The target was a DUF1795 domain-containing protein from Pseudomonadota: MQYQINEGSFSVPDGMQDNSINVLLAGHSGLGFSVVVTRSRLEPGETFEQLVNRQLQLLGQQFSMAEFTDRSDHKDPASGQLRAIEYAVQFKQDGVMVYQRQVGYLLGNTGNVVVMTAAAQAPLSDAQLTQWRAIRASFKPA

The starting design was a 75-residue minibinder: PTLAEYERIVKPVLMMDLIIRVDDETRAAGLEPDFKKAVVEMGMDYDDDGNLMLYIERWYGDRLLGSNQVPVPAD

The predicted pose of the binder on its target:
Amino acid sequence: MQYQINEGSFSVPDGMQDNSINVLLAGHSGLGFSVVVTRSRLEPGETFEQLVNRQLQLLGQQFSMAEFTDRSDHKDPASGQLRAIEYAVQFKQDGVMVYQRQVGYLLGNTGNVVVMTAAAQAPLSDAQLTQWRAIRASFKPA
Amino acid sequence: PTLAEYERIVKPVLMMDLIIRVDDETRAAGLEPDFKKAVVEMGMDYDDDGNLMLYIERWYGDRLLGSNQVPVPAD
């Protein structure tokens, strides 16, 4: 298959699974949080909500002081199908609190899921949450 | 990115992704789920040439499922 990155494309054998991670650091943007993209796939017979619940339970058992709060479920208005699940995340790692906001999107009928994470060193301010929601709303599946 | 920035921003998300992958690999191998056995070890340090290196190990109990060492680009 042809594999596309920002710098160009190349061919790889069919059947390779794309487990890439995209990291967009805040840098000098003034945004105050970074954006990280990760990928998952439904297991056979697994619903999107089951995948998210299974992964959050796993992560809650692996990280110290983990909390998943402020959950919001987004359904497709036309079909009623659950298409996105968002939540706030906090946990302690290496003695330091980590603060995130994650949104998972179910991509069509393929069973592919993309997760976008706002990663910060403090809870997102109201202004930062507004910017995060604009980033989230701009997501357009291919 | 600085080492501290990478460890505070990127490492936590990579750890989450790798923990999920270890769980998937464990279940695919027919092993009993055990969250105390499924461990991701990740560290960053500079090598002798000054390159920032990321090292990752994925374990199930005493069984190494996989490991990686990759340079992290400056900037």
């Amino acid at each position: 298959m042809q594999y596309q990155i920002n710098e160009g494309s190349f061919s790889v054998p069919d059947g390779m699974q794309d487990n890439s991670i995209n990291v967009l650091l805040a840098g000098h943007s003034g945004l105050g949080f970074s954006v990280v993209v990760t990928r998952s796939r439904l297991e056979p017979g697994e619903t999107f909500e089951q995948l998210v619940n299974r992964q959050l339970q796993l992560l809650g058992q692996q990280f110290s002081m983990a909390e998943f709060t402020d959950r919001s479920d987004h359904k497709d208005p036309a079909s009623g199908q659950l298409r996105a699940i968002e939540y706030a995340v906090q946990f302690k790692q290496d003695g330091v609190m980590v603060y995130q906001r994650q949104v998972g999107y179910l991509l069509g009928n393929t069973g592919n899921v993309v997760v976008m994470t706002a990663a910060a060193q403090a809870p997102l301010s109201d202004a930062q949450l507004t910017q995060w929601r604009a980033i989230r709303a701009s997501f357009k599946p291919a | 990115p600085t080492l501290a920035e990478y460890e505070r921003i990127v490492k936590p998300v990579l750890m989450m992704d790798l923990i999920i992958r270890v769980d998937d690999e464990t279940r695919a191998a027919g092993l009993e789920p055990d969250f105390k056995k499924a461990v991701v070890e990740m560290g960053m340090d500079y090598d002798d040439d000054g390159n920032l290196m990321l090292y990752i190990e994925r374990w199930y109990g005493d069984r190494l499922l996989g490991s990686n060492q990759v340079p992290v680009p400056a900037d």

The site comprised a largely nonpolar face of the target's strands, including V36, F91 and A119, an adjoining helix bearing R54, L58 and L59, and loop residues such as I21, L25 and F63. The binder lay across it mainly through its first helix. All structures and changes in binding were computational predictions, and none was checked by experiment.

Each variant was made from, and compared with, the best design up to that point, called the template. Residues below belong to the binder unless marked as the target's.

## Variant 1: M16→E

M16, in the first helix, packed against target L59, F63, F91 and Q100. With glutamate there, predicted affinity was essentially unchanged, and the mutation was not kept. The variant could not be placed reliably on the target, so its contacts were unknown.

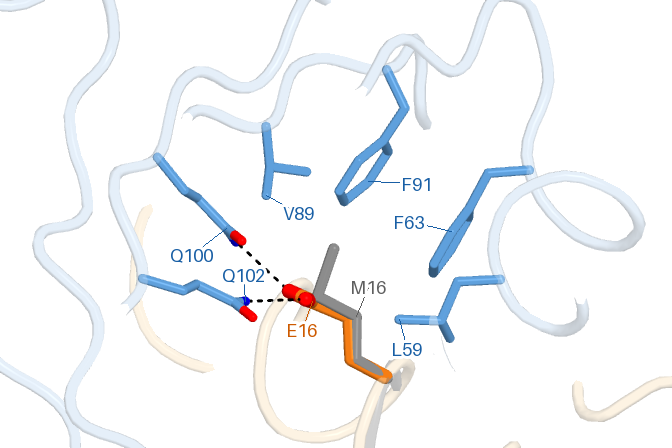
M16→E, with the old side chain in gray, the new one in orange, and target residues including L59, F63, F91 and Q100 in blue. Throughout, dashed lines are the polar contacts of just the one model drawn; the text counts only contacts that most of the models share.

## Variant 2: F35→Y

Loop residue F35 rested on target L58 and Q61 and made a backbone hydrogen bond to target Q62. The tyrosine variant was expected to bind about as well as the template, which was retained. The same contacts persisted, suggesting that the added hydroxyl contributed little.

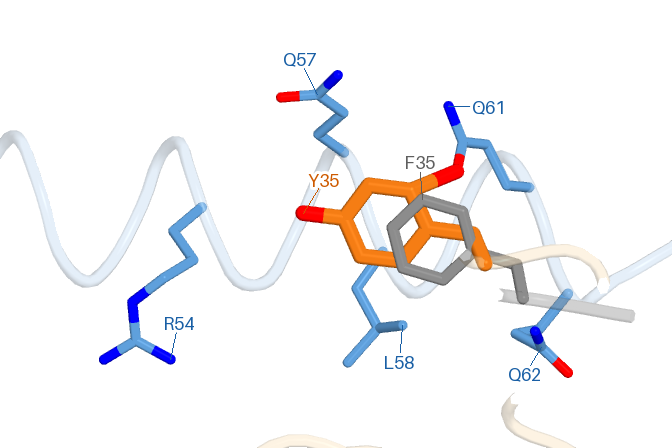
F35→Y beside target L58, Q61 and Q62.

## Variant 3: P1→M

The N-terminal P1 lay against target L25. Methionine made no appreciable difference to predicted affinity and was not adopted. M1 only grazed target L25, while I9 traded target A119 for S34 and V13 gained target T117.

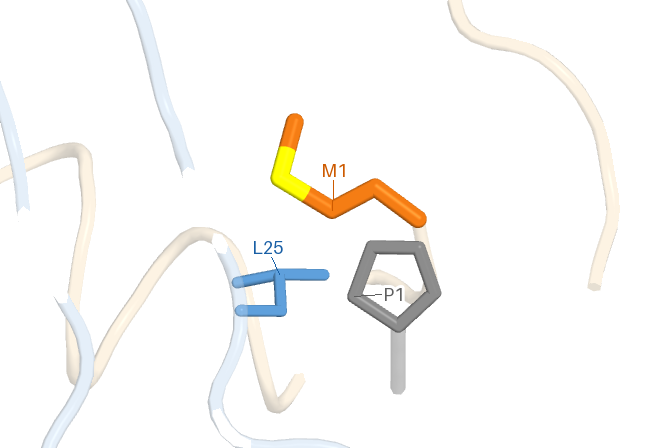
P1→M near target L25.

## Variant 4: R58→M

R58, on the second strand, had no stable contact with the target. Predicted affinity increased greatly with methionine, and this variant became the template.

M58 made no stable contact either. Elsewhere, Y6, F35 and N68 gained packing against target L25, Q62 and I21, respectively, while P1, D17 and I19 lost it against target L25, I21 and L59. Removing a charge near the interface may have let the binder settle better, but the contacts offered no direct explanation.

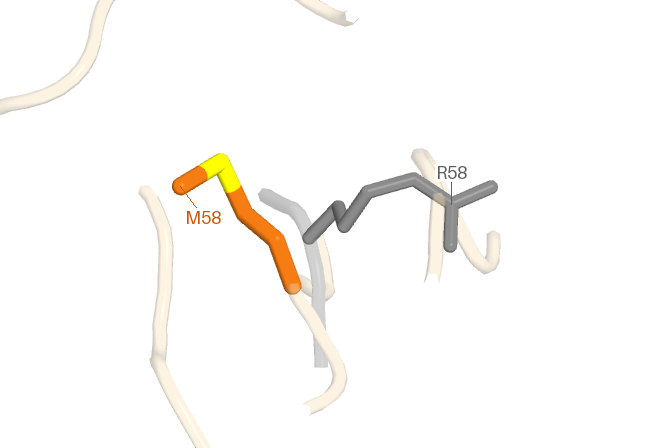
R58→M, with no target residue close enough to be shown.

## Variant 5: R8→Y and R27→L

In the first helix, R8 brushed target Q121, and R27 formed a salt bridge with target E43 near the like-charged target R54. The double mutant was expected to be a much weaker binder and was discarded. No dependable pose emerged. Losing the salt bridge may have mattered, but the effects of the two mutations could not be separated.

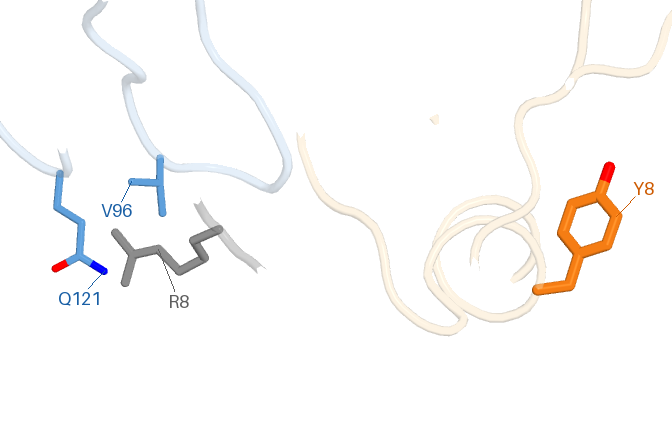
R8→Y overlaid on the template's pose, with target V96 and Q121.

## Variant 6: M16→Y

M16 still occupied the pocket formed by target L59, F63, F91 and Q100. Tyrosine sharply decreased predicted affinity and was rejected. Y16 packed against target Q55 and L59 and hydrogen-bonded to the Q55 backbone, leaving the rest of the pocket, and I20 lost target L59. The rigid ring probably could not fit where flexible methionine had.

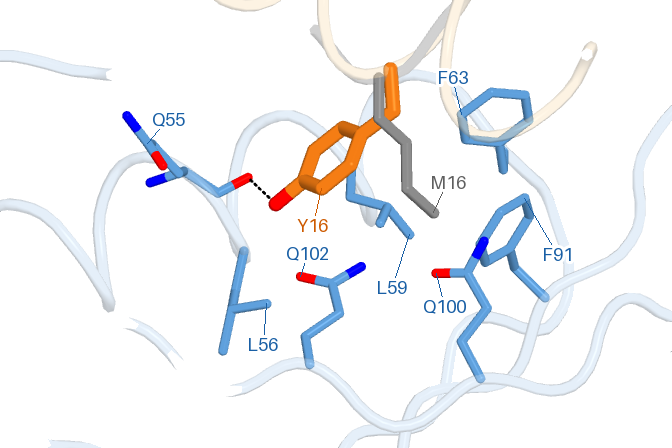
M16→Y among target Q55, L59, F63, F91 and Q100.

## Variant 7: P12→L

P12, in the first helix, sat against target F91 and V98. A large decrease in predicted affinity followed the change to leucine, so proline stayed. The variant's binding mode was uncertain, although a larger side chain might plausibly crowd a spot suited to proline's compact ring.

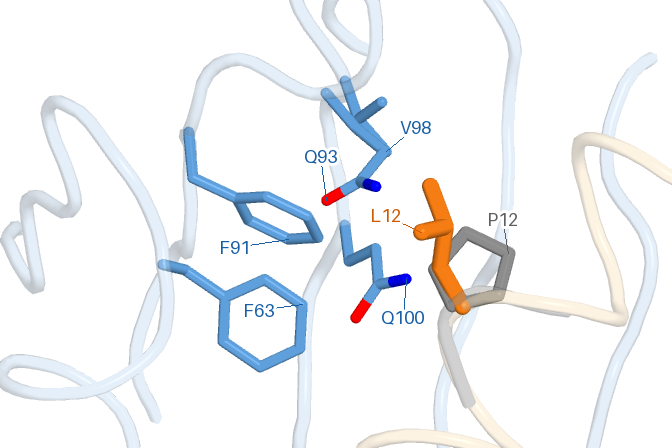
P12→L near target F91, Q93 and V98.

## Variant 8: R8→V

R8 had only marginal contact with target Q121. The valine variant was expected to be a far weaker binder and was dropped. It gave no reliable pose, and so slight a contact did not explain the loss. Since both variants lacking R8 fared badly, its charge or its tendency to favor a helix may have been important.

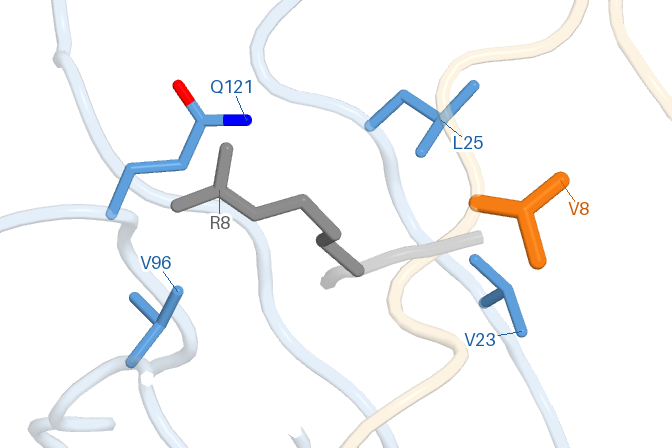
R8→V overlaid on the template's pose, with target V23, L25, V96 and Q121.

## Variant 9: D17→H

D17, in the first helix, touched target T38. Histidine increased predicted affinity and was carried forward.

H17 packed against both target T38 and I21, and its ring probably suited this partly nonpolar patch better than a carboxylate. P1 also reached target G27 and H28, and E5 hydrogen-bonded to target H28. The gain came despite the loss of K11's salt bridge with target D94 and of some packing by V10 and V70.

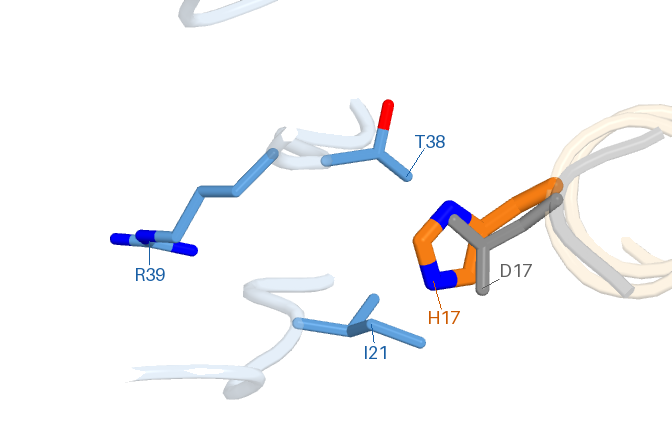
D17→H beside target I21, T38 and R39.

## Variant 10: N68→Q

N68, on the third strand, hydrogen-bonded to the backbone of target I21. Predicted affinity stayed about level with glutamine, and the template was kept. The longer side chain lost that bond and merely skimmed target I21 and V23, suggesting that the bond was dispensable.

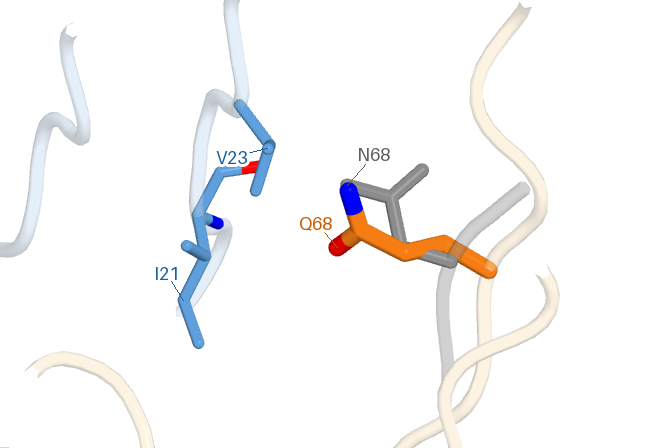
N68→Q near target I21 and V23.

## Variant 11: P1→M and M16→E

P1 now rested on target G27 and H28, and M16 on target L59, F63, F91 and Q100. The double mutant was expected to be a stronger binder and became the template.

M1 kept the proline's contacts. E16 still packed against target L59, F63 and F91, and it hydrogen-bonded to target Q100 and Q102. Glutamate thus appeared to match a mixed pocket, offering methylenes to the nonpolar wall and a carboxylate to the amides. Neither mutation had helped alone in the starting design, so the gain may have depended on their pairing or on the intervening mutations.

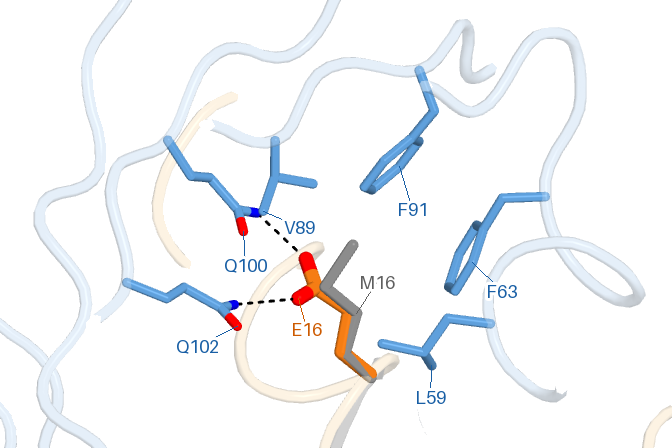
M16→E among target L59, F63, F91, Q100 and Q102.

## Variant 12: V13→S

V13, in the first helix, nestled against target V36, Q100 and T117. Predicted affinity decreased with serine, and valine was retained. S13 touched only target V36, probably being too small and polar to fill the space.

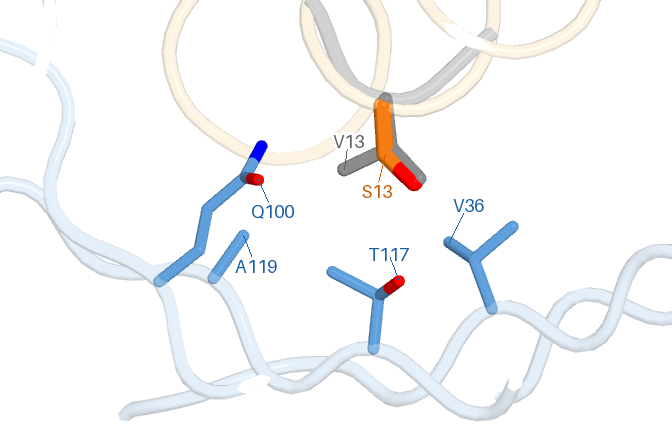
V13→S facing target V36, Q100, T117 and A119.

## Variant 13: E16→V

E16 combined packing against target L59, F63 and F91 with hydrogen bonds to target Q100 and Q102. Valine was expected to make a much weaker binder and was not kept. V16 preserved the packing but not the bonds, and M1 and E5 let go of the target's G27–H28 loop. Nonpolar contact alone seemed insufficient without the reach to target Q100 that glutamate and methionine shared.

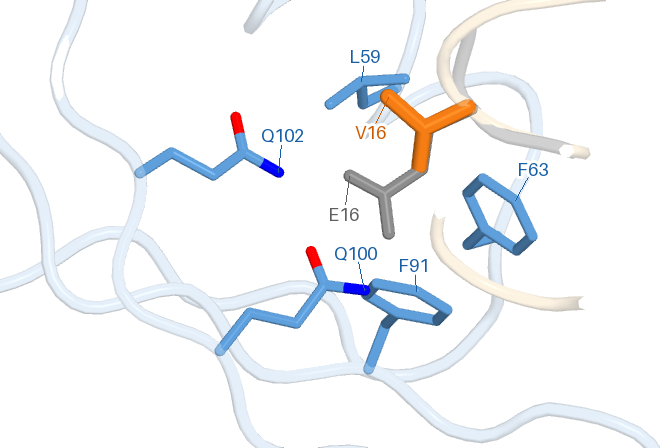
E16→V among target L59, F63, F91, Q100 and Q102.

## Variant 14: P71→I

P71, on the third strand, made glancing contact with target L25. Isoleucine caused a steep decrease in predicted affinity, leaving the template in place. I71 had no lasting target contact. M1 and E5 lost the target's G27–H28 loop, although V10 gained target V23 and D75 hydrogen-bonded to target H28. The effect was probably indirect, with proline helping to set the local backbone shape.

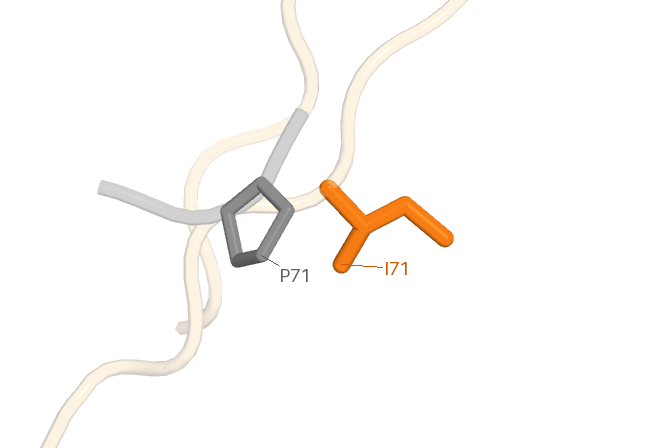
P71→I, with no target residue near enough to be drawn.

## Variant 15: M1→T and V72→R

M1 lay against target G27 and H28, while loop residue V72 scarcely reached target L25. Together the mutations decreased predicted affinity, and neither was adopted.

T1 made a backbone hydrogen bond to target H28 in place of the packing, and R72 found no steady partner. E5 lost its bond to target H28 and V13 its contact with target Q100. New contacts from R8 to target Q121 and from V10 to target V23 apparently did not compensate. Neither mutation could be singled out as the cause.

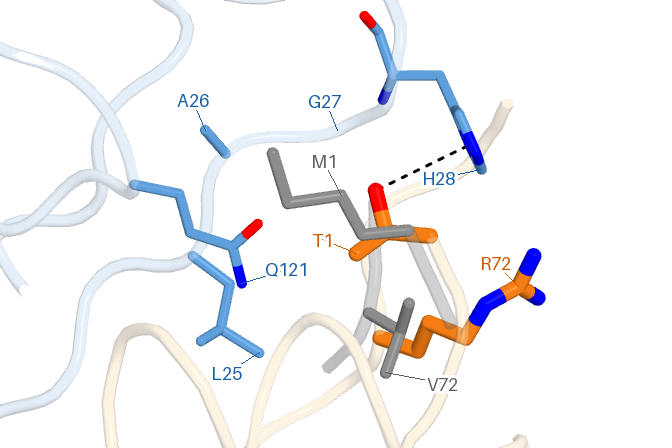
M1→T and V72→R with target L25, A26, G27, H28 and Q121.

## Variant 16: V13→D

V13 covered target V36, Q100 and T117. With aspartate, the design was expected to be a far weaker binder and was set aside. D13 hydrogen-bonded to target Q100 and touched target A119, but left target V36 and T117. Neighboring contacts shifted, and M1 and E5 again lost the target's G27–H28 loop. Burying a charge here likely cost more than the new bond returned.

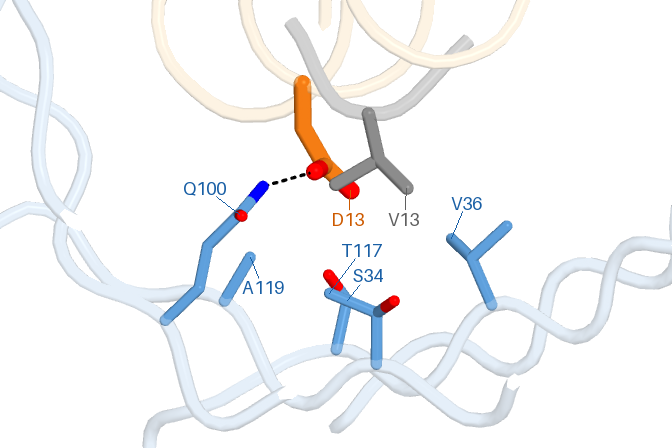
V13→D facing target S34, V36, Q100, T117 and A119.

## Variant 17: R27→N and V70→P

R27 formed its salt bridge with target E43, and V70, on the third strand, packed against target V23 and L25. Predicted affinity decreased greatly, and both mutations were rejected. The complex could not be modelled with confidence. Asparagine would forfeit the salt bridge and proline could disrupt the strand, but their separate contributions were unresolved.

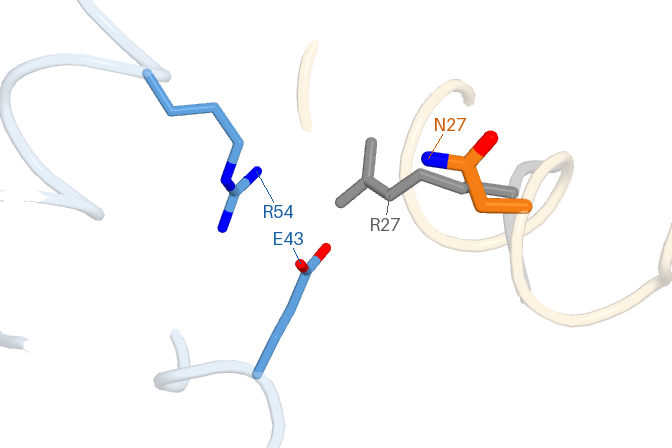
R27→N near target E43 and R54.

## Final design and target preferences

The best design was variant 11, which carried P1→M, M16→E, D17→H and R58→M and was expected to be a much stronger binder than the starting design: MTLAEYERIVKPVLMEHLIIRVDDETRAAGLEPDFKKAVVEMGMDYDDDGNLMLYIEMWYGDRLLGSNQVPVPAD

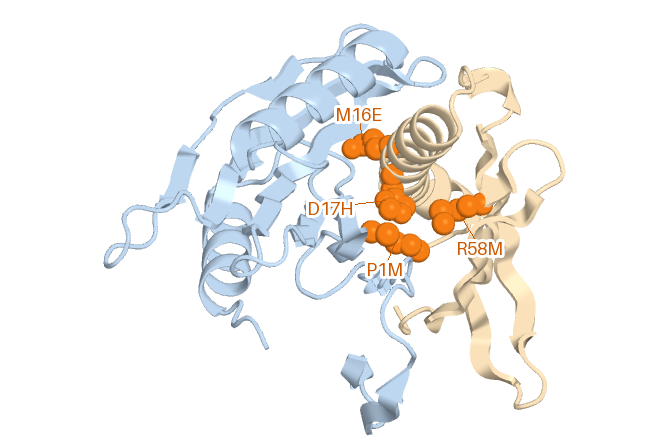
The final complex, with the target in pale blue, the binder in pale orange and the side chains that differ from the start as orange spheres.

The first helix carried most of this confidently modelled interface. The predictions favored compact proline at position 12 against target F91 and V98, nonpolar valine at 13 against target V36 and T117, and histidine over aspartate at 17 against target I21 and T38. At 16 they favored a long, unbranched side chain, ultimately a glutamate reaching target Q100 and Q102, introduced together with M1.

Around this core, the predictions favored keeping R8 and P71 despite their sparse contacts, and methionine over arginine at 58, which touched target I21 in the final model. Contact from M1 and E5 to the target's G27–H28 loop accompanied the best design and was lost in several poorer ones. R27 and V70 were changed only in double mutants, so their individual roles remained open, whereas positions 35 and 68 tolerated conservative changes.

The predictions disfavored leucine at 12, a small polar or acidic residue at 13, and either a bulky ring or a short branched side chain at 16. At 13 and 16, a new hydrogen bond did not make up for lost packing.